# A nanobody against a bacterial anti-sigma factor antagonist

The nanobody covered a patch toward the C-terminal end of a bacterial anti-sigma factor antagonist, where a short hydrophobic strand, its flanking loops and one face of a helix come together.

Target sequence: MSFHTTLKINQRTAIITLLGELDANSAPLFQKEIEKTVAVNPDKLVLMMQKLDYMSSAGLRVLIFAKQKMGANVDICMVGLQEQVIDTLNKTGCNQGVILLDEYVEEQVFSS

Starting nanobody: EVQLVESGGGVVQPGGSLRLSCAASGFTISKYTMYWYRQAAGIERELIAAITTDGKPRYVDSVKGRFTISRDNSENTMYLQMNSLRAEDTGLYYCARPKYPGFFSEGNLKYLDSWGQGTLVTVSS

Co-folded model of the target and the binder:
């Protein structure tokens, strides 16, 4: 399965969608979206991961970069995580402080 | 074995204060986001407060400014300081642990796997 990622900025929320397998070949694509996100200083980063089937150490390093660059004041949400990806995150502690959601509904009507 | 034991409930007049404790055993409390819930008669359990692994507290609007959640990692215990108590605060208070360490699931019941027995708080004149 091909890896796909997109970025959507809605006011103070960045939404990145991740599909397929996040490995050493695809991690740079995710990195680019994270760098764009850091540049706009959001209040929230939402990772749509319902169709993310795999995450390697390369993908984890991008997540660590994101956490470091955005700091403790930015909420990071992971939506629809599959169990094998949860297991990977738990083993490394990269999930600390991350908001775990089943679904995410954009609330543009009530933003700020 | 994972266990959560609440204590500190009791009868108090409106405007009074109580401090609840949630003693945890079988796991390290600081590795999990921990939650307080309450249940009044005839109502579903409602989320009140959470404390994330980094110690950041979160509150629902109805208790914000009156309740303070905290954690003592050396005692493996979570606390809920309840001030300015009102009649509508009456209920059975539970602590809960999520299924996965590290994450904050915003009180989604799907991700909660352990509960205490509850401690009763009665606010009456």
């Amino acid at each position: 399965m091909s890896f796909h990622t997109t970025l959507k900025i809605n006011q103070r929320t960045a939404i990145i969608t991740l599909l397929g397998e996040l490995d050493a070949n695809s991690a740079p694509l995710f990195q680019k979206e994270i760098e764009k996100t850091v540049a706009v200083n959001p209040d929230k980063l939402v990772l749509m991961m319902q169709k993310l089937d795999y995450m390697s150490s390369a993908g984890l390093r991008v997540l660590i970069f994101a956490k470091q660059k955005m700091g403790a004041n930015v909420d990071i949400c992971m939506v629809g995580l599959q169990e094998q990806v949860i297991d990977t995150l738990n083993k490394t502690g990269c999930n600390q402080g991350v908001i775990l959601l089943d679904e995410y509904v954009e609330e543009q009507v009530f933003s700020s | 074995e994972v266990q959560l034991v609440e204590s500190g409930g009791g009868v108090v007049q409106p405007g009074g204060s109580l401090r609840l404790s949630c003693a945890a055993s079988g796991f390290t409390i600081s590795k999990y986001t921990m939650y307080w819930y309450r249940q009044a008669a005839g109502i579903e359990r409602e989320l009140i407060a959470a404390i994330t692994t980094d110690g950041k507290p979160r509150y629902v609007d109805s208790v914000k400014g009156r309740f303070t959640i905290s954690r003592d990692n050396s005692e493996n215990t979570m606390y809920l300081q309840m001030n300015s108590l009102r009649a509508e605060d009456t209920g059975l208070y539970y602590c809960a642990r999520p299924k996965y360490p590290g994450f904050f699931s915003e009180g989604n019941l799907k991700y909660l796997d352990s509960w205490g027995q509850g401690t009763l708080v009665t606010v009456s004149s």

All structures and binding effects here are model predictions, and experiments might show otherwise. Numbering runs sequentially along each chain, with no antibody scheme, and residues belong to the binder unless marked as the target's.

## The CDR3 tip

Against the starting design, G102→D was predicted to leave the nanobody a far poorer binder. This CDR3 glycine had made a backbone hydrogen bond with target G97, and the mutant could not be placed reliably. So close an approach probably leaves little room for a side chain.

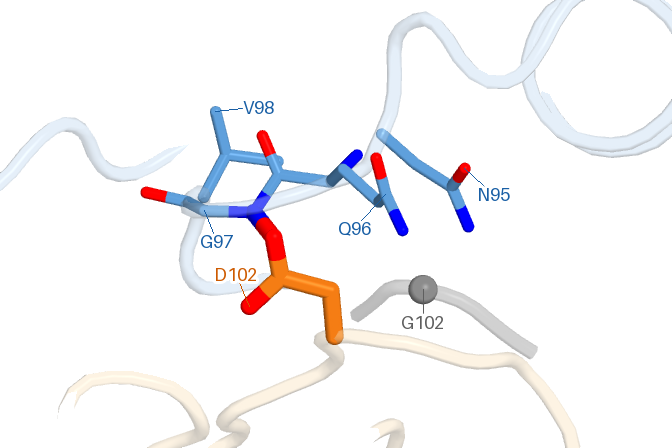
G102→D near target N95, Q96, G97 and V98, with the old residue gray, the new one orange and the target's residues blue. These views use one predicted model apiece and draw its polar contacts as dashes; the discussion ignores those that don't recur across predictions.

The binder bearing F103→V was modelled to engage the target less tightly than the starting design. The ring had nestled among target L81, L89, N95, V98 and L100. No convincing complex emerged with valine, which is presumably too short to fill this largely hydrophobic pocket.

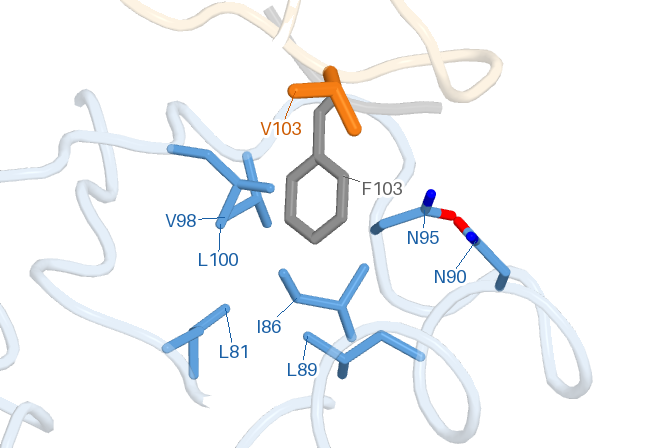
F103→V among target L81, L89, N95, V98 and L100.

## CDR2 and the target's strand

With D54→F and N108→G, the binder was expected to bind less avidly than the starting design. D54 in CDR2 had no lasting contact, and N108 in CDR3 only grazed target D102. The mutant's position was uncertain, and those slight contacts do not explain the loss.

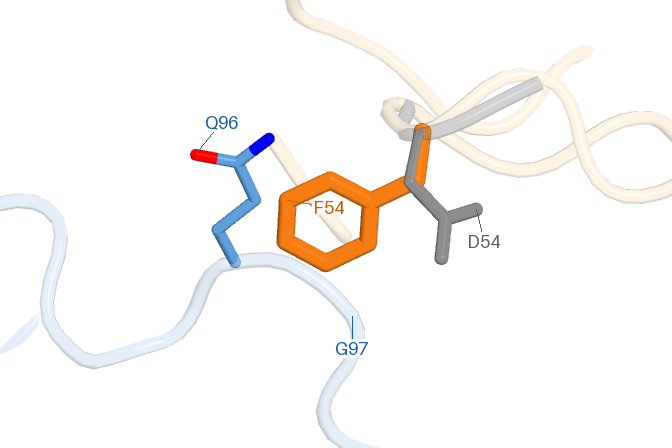
D54→F, laid onto the earlier design's pose, near target Q96 and G97.

With T53→H, the binder appeared in the predictions to bind less tightly than the starting design. The CDR2 threonine had hydrogen-bonded to target Q96, and the mutant found no clear binding mode. A bulky imidazole may be a poor substitute for a small hydroxyl there.

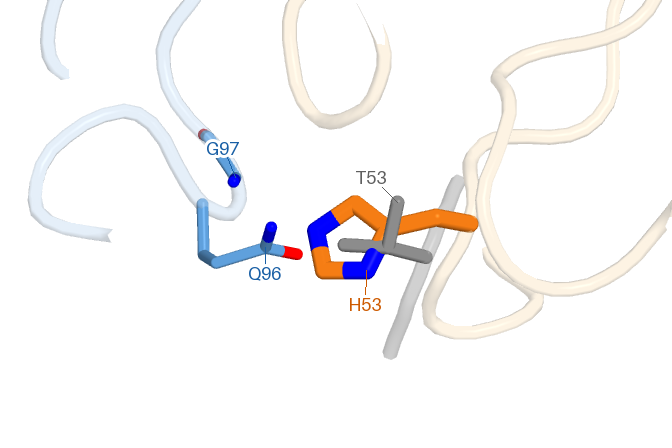
T53→H beside target Q96 and G97.

Judged against the starting design, R58→S with F104→W conferred diminished predicted binding. R58 in CDR2 had merely brushed target D75 and I99, whereas F104 lay against target I99 and paired its backbone with target V98 and L100. The larger indole might disturb that pairing, but the complex was poorly defined and neither replacement was tested alone.

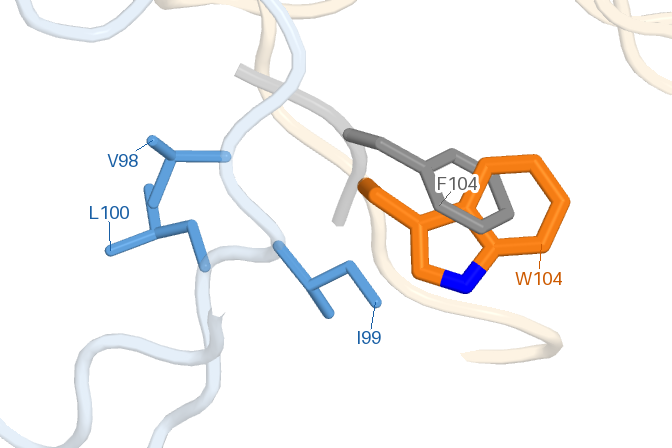
F104→W, overlaid on the earlier pose, with target V98, I99 and L100.

K110→Q with Y111→E was predicted to make a poorer binder than the starting design. In CDR3, K110 had formed a salt bridge with target D102, while Y111 hydrogen-bonded to the same aspartate and rested on target L100. The mutant had no dependable placement. Removing a positive charge and adding a negative one beside a carboxylate was plausibly unfavorable.

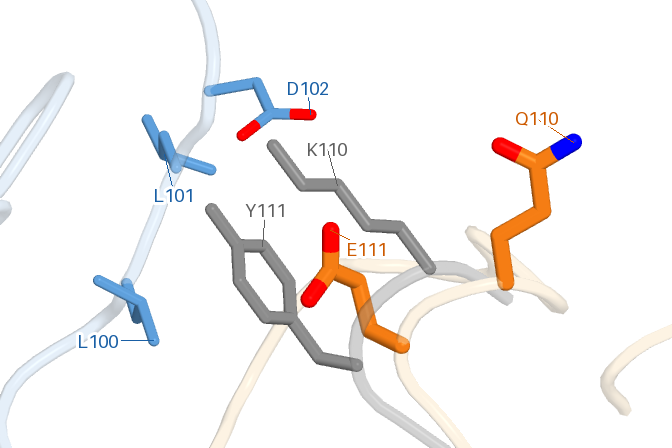
K110→Q and Y111→E, overlaid on the earlier pose, near target L100, L101 and D102.

## CDR1

The binder bearing T33→S was predicted to engage the target more tightly than the starting design, and became the best design so far. Neither side chain touched the target consistently. Elsewhere, F104 lost its packing against target I99, as did E106 against target L101, so the contacts do not account for the gain from removing this methyl group.

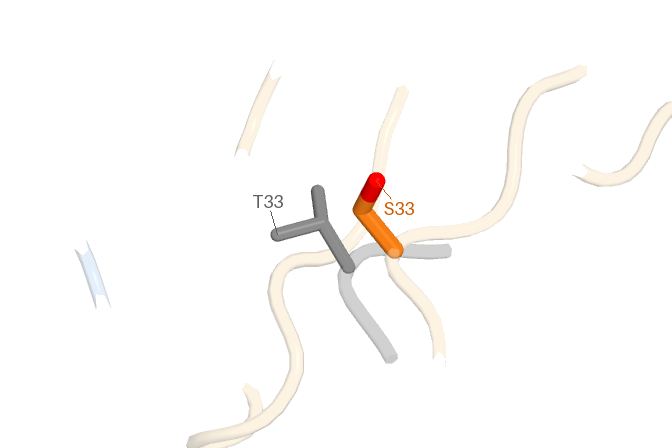
T33→S, with no target residue close enough to be drawn.

## The pocket, the strand and the target's tail

With F103→E and F104→Y, the binder was expected to bind far less avidly than the best design so far. F103 had filled the pocket, and F104, still paired with the strand, now leaned on target F110 in the C-terminal tail. No credible complex remained. Burying a carboxylate among leucines seems the likelier problem, though the tyrosine may have contributed.

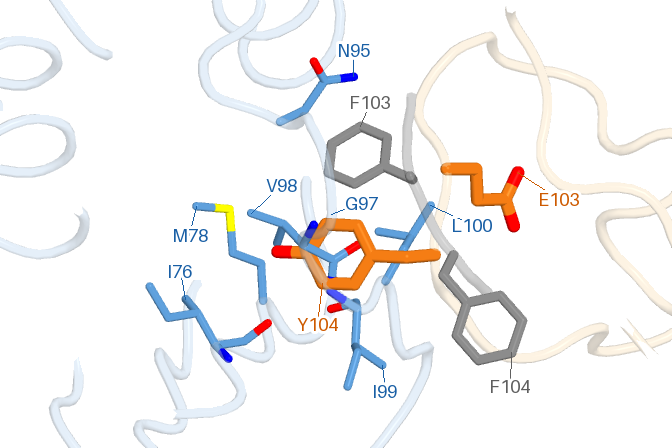
F103→E and F104→Y, overlaid on the earlier pose, near target M78, N95, V98, I99 and L100.

With Y59→F and S105→G, the modelled binder appeared to bind far less tightly than the best design so far. Y59 in CDR2 had only skimmed target F110, and S105 in CDR3 target L100, yet the mutant could not be placed with confidence. Those contacts explain little, although glycine may have loosened the loop.

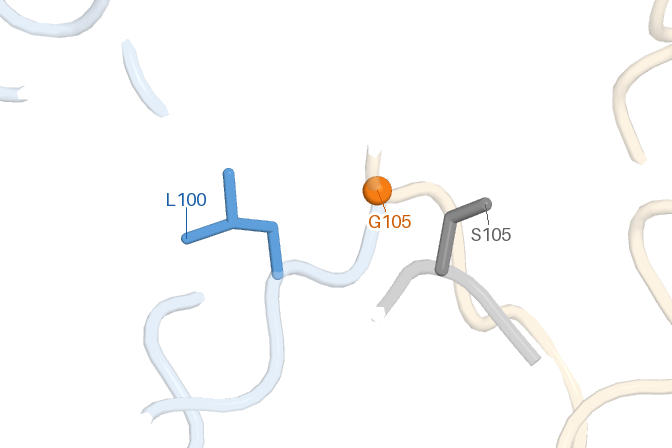
S105→G beside target L100.

Judged against the best design so far, D54→G with E106→P weakened predicted binding. Position 54 made no steady contact either way. E106 in CDR3 had lain across target I99 and F110, and proline kept only the latter. Y59 gained a backbone hydrogen bond with target S111 and F104 regained target I99, but these perhaps failed to offset proline's shorter reach and constrained backbone.

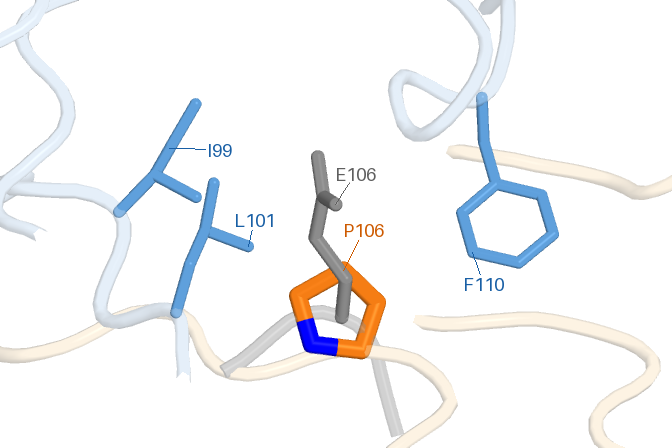
E106→P near target I99, L101 and F110.

Against the best design so far, F103→G with Y111→N was predicted to leave a far poorer binder. This removed both the ring in the pocket and the ring lying on target L100 and D102, and no well-defined complex remained. The loss of so much packing surface is a likely cause.

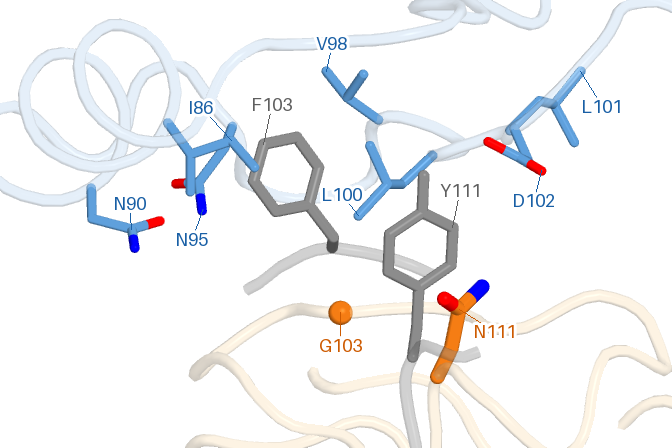
F103→G and Y111→N, overlaid on the earlier pose, near target N95, V98, L100 and D102.

The binder bearing A50→Y and F104→H was computed to engage the target less tightly than the best design so far. A50 in CDR2 had touched target F110, but tyrosine found no stable partner. Histidine packed against target I99 instead of F110 and kept the backbone bond to target L100, but not to V98. Y111 gained a hydrogen bond to the backbone of target L101, apparently too little to compensate.

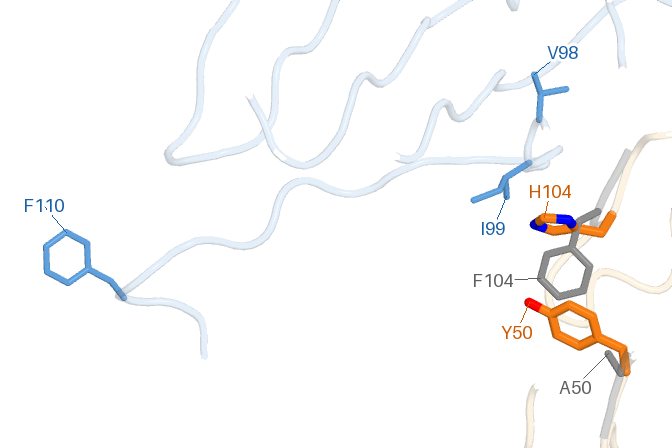
A50→Y and F104→H with target V98, I99 and F110.

## The polar rim at either end of the strand

With R58→L and K110→H, the binder was expected to bind far less avidly than the best design so far. R58 had rested against target F110, and K110 had paired with target D102. The mutant's placement was unreliable. A shorter, mostly neutral histidine would hardly sustain that salt bridge, but either replacement could have mattered.

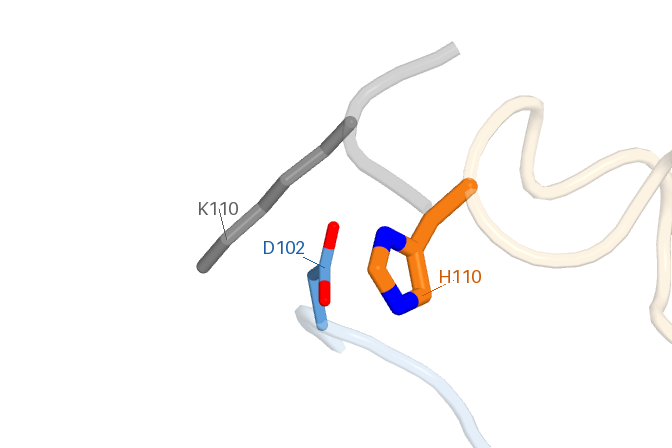
K110→H beside target D102.

With G102→Q and N108→F, predicted binding appeared far weaker than for the best design so far. G102 had bonded to the backbone of target G97, while N108 scarcely reached target D102, and the mutant had no clear binding mode. As with aspartate, a side chain at 102 may have been the obstacle, though the phenylalanine cannot be excluded.

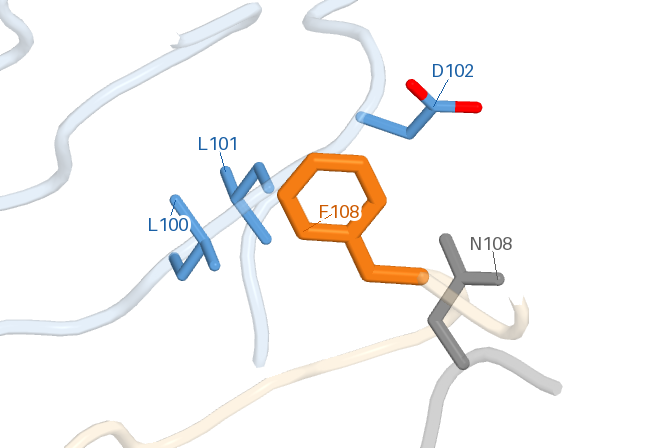
N108→F near target L100, L101 and D102.

Judged against the best design so far, T53→S with P98→D conferred improved predicted binding, and both were carried forward. Serine kept the hydrogen bond to target Q96 and added one through its backbone. Position 98 in CDR3 had no steady contact before or after. K56 gained a hydrogen bond to the backbone of target A72 and Y100 settled against target L100, while K110 lost its packing on target D102. Either replacement may have let the loops adjust.

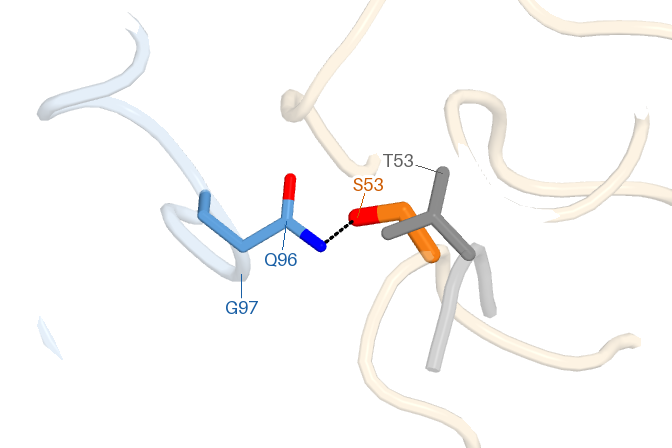
T53→S beside target Q96 and G97.

Against the best design so far, D54→G with N108→R was predicted to make a better binder, and both were kept. N108 had by now been hydrogen-bonding to target D102. Arginine formed a salt bridge there and also lay against target L101, a natural fit for a long side chain with a charged tip. G54 only grazed target Q96, much as aspartate had.

Y111 also gained packing on target L101, while the new bonds from S53 and K56 disappeared, along with P101's contact with target N90. Arginine offers the readier explanation, since D54→G had also appeared in a poorer mutant, but its effect was not isolated.

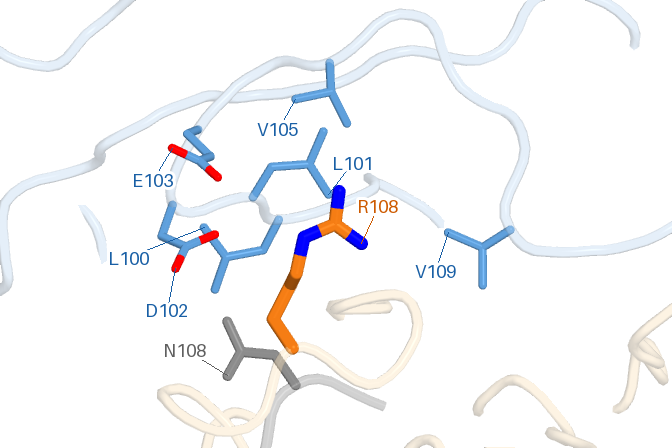
N108→R near target L100, L101, D102 and E103.

## The two faces of the strand

The binder bearing E106→L was modelled to engage the target less tightly than the best design so far. Leucine touched target I99, L101 and F110, just as glutamate had. At target S111, Y59 gained a backbone hydrogen bond and K64 lost its packing. These contacts leave the decline unexplained.

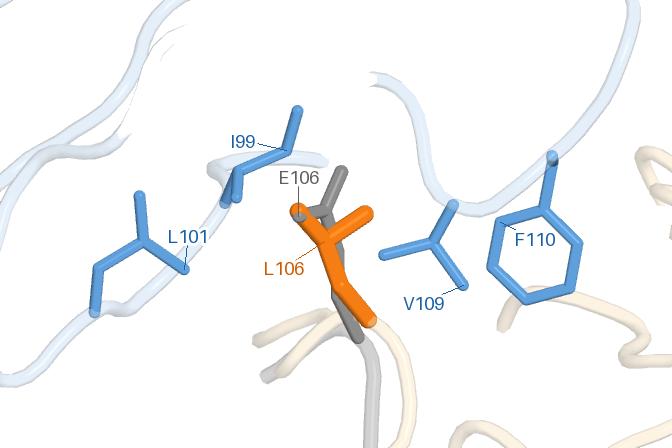
E106→L with target I99, L101, V109 and F110.

With Y100→D and F103→W, the binder was expected to bind less avidly than the best design so far. Tryptophan kept the pocket contacts, reached target M78 and hydrogen-bonded to target N90. Aspartate, however, gave up the tyrosine's packing on target I86 and L100. R108 also lost its salt bridge and Y111 its contact with target L100, though R58, D61 and F104 gained contacts with target D75, S111 and I99, respectively. The lost tyrosine may be responsible, but tryptophan was not tested alone.

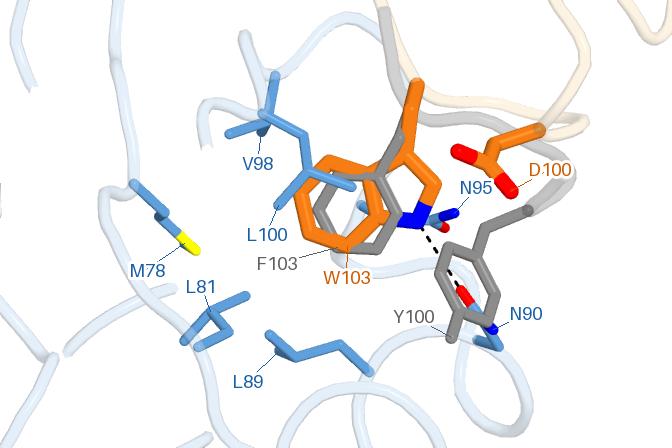
Y100→D and F103→W near target M78, L81, L89, N90 and L100.

With F103→R, the binder appeared in the predictions to bind far less tightly than the best design so far. Phenylalanine had been surrounded by the target's leucines and valine, and with arginine no trustworthy complex formed. The pocket presumably cannot compensate for a buried charge.

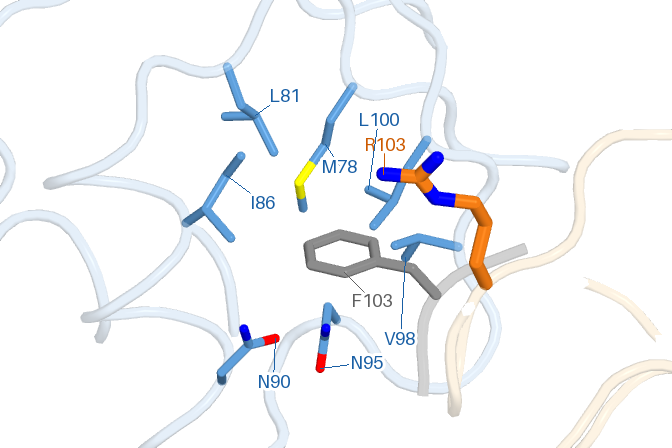
F103→R near target M78, L81, I86, V98 and L100.

## The whole interface

The best design overall carried T33→S, T53→S, D54→G, P98→D and N108→R. It was predicted to bind far better than the starting nanobody, with moderate confidence in the modelled interface.

Final nanobody: EVQLVESGGGVVQPGGSLRLSCAASGFTISKYSMYWYRQAAGIERELIAAITSGGKPRYVDSVKGRFTISRDNSENTMYLQMNSLRAEDTGLYYCARDKYPGFFSEGRLKYLDSWGQGTLVTVSS

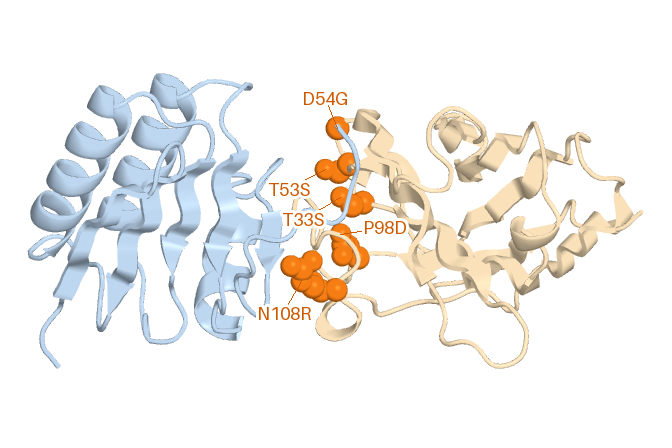
The final complex, with the target pale blue, the binder pale orange and the side chains that differ from the start as orange spheres.

The predictions favored a CDR3 running closely along the target, with P101, G102 and F104 making backbone hydrogen bonds to target N95, G97, V98 and L100. Single replacements gave the clearest support for glycine at 102 and for a large, uncharged ring at 103 in the hydrophobic pocket. They also favored glutamate over leucine at 106, and serine over threonine at 33.

Less directly, the predictions favored aromatic side chains at 100, 104 and 111, positive charges at 108 and 110 beside target D102, and a small hydroxyl at 53 for target Q96. In the final model, L47, A50 and R58 also gathered around target F110, while Y59, D61 and K64 held the target's terminal serines.

On this evidence, the changes to avoid are a side chain at 102, a small or charged residue at 103, and replacements that strip aromatic packing or positive charge from around the strand.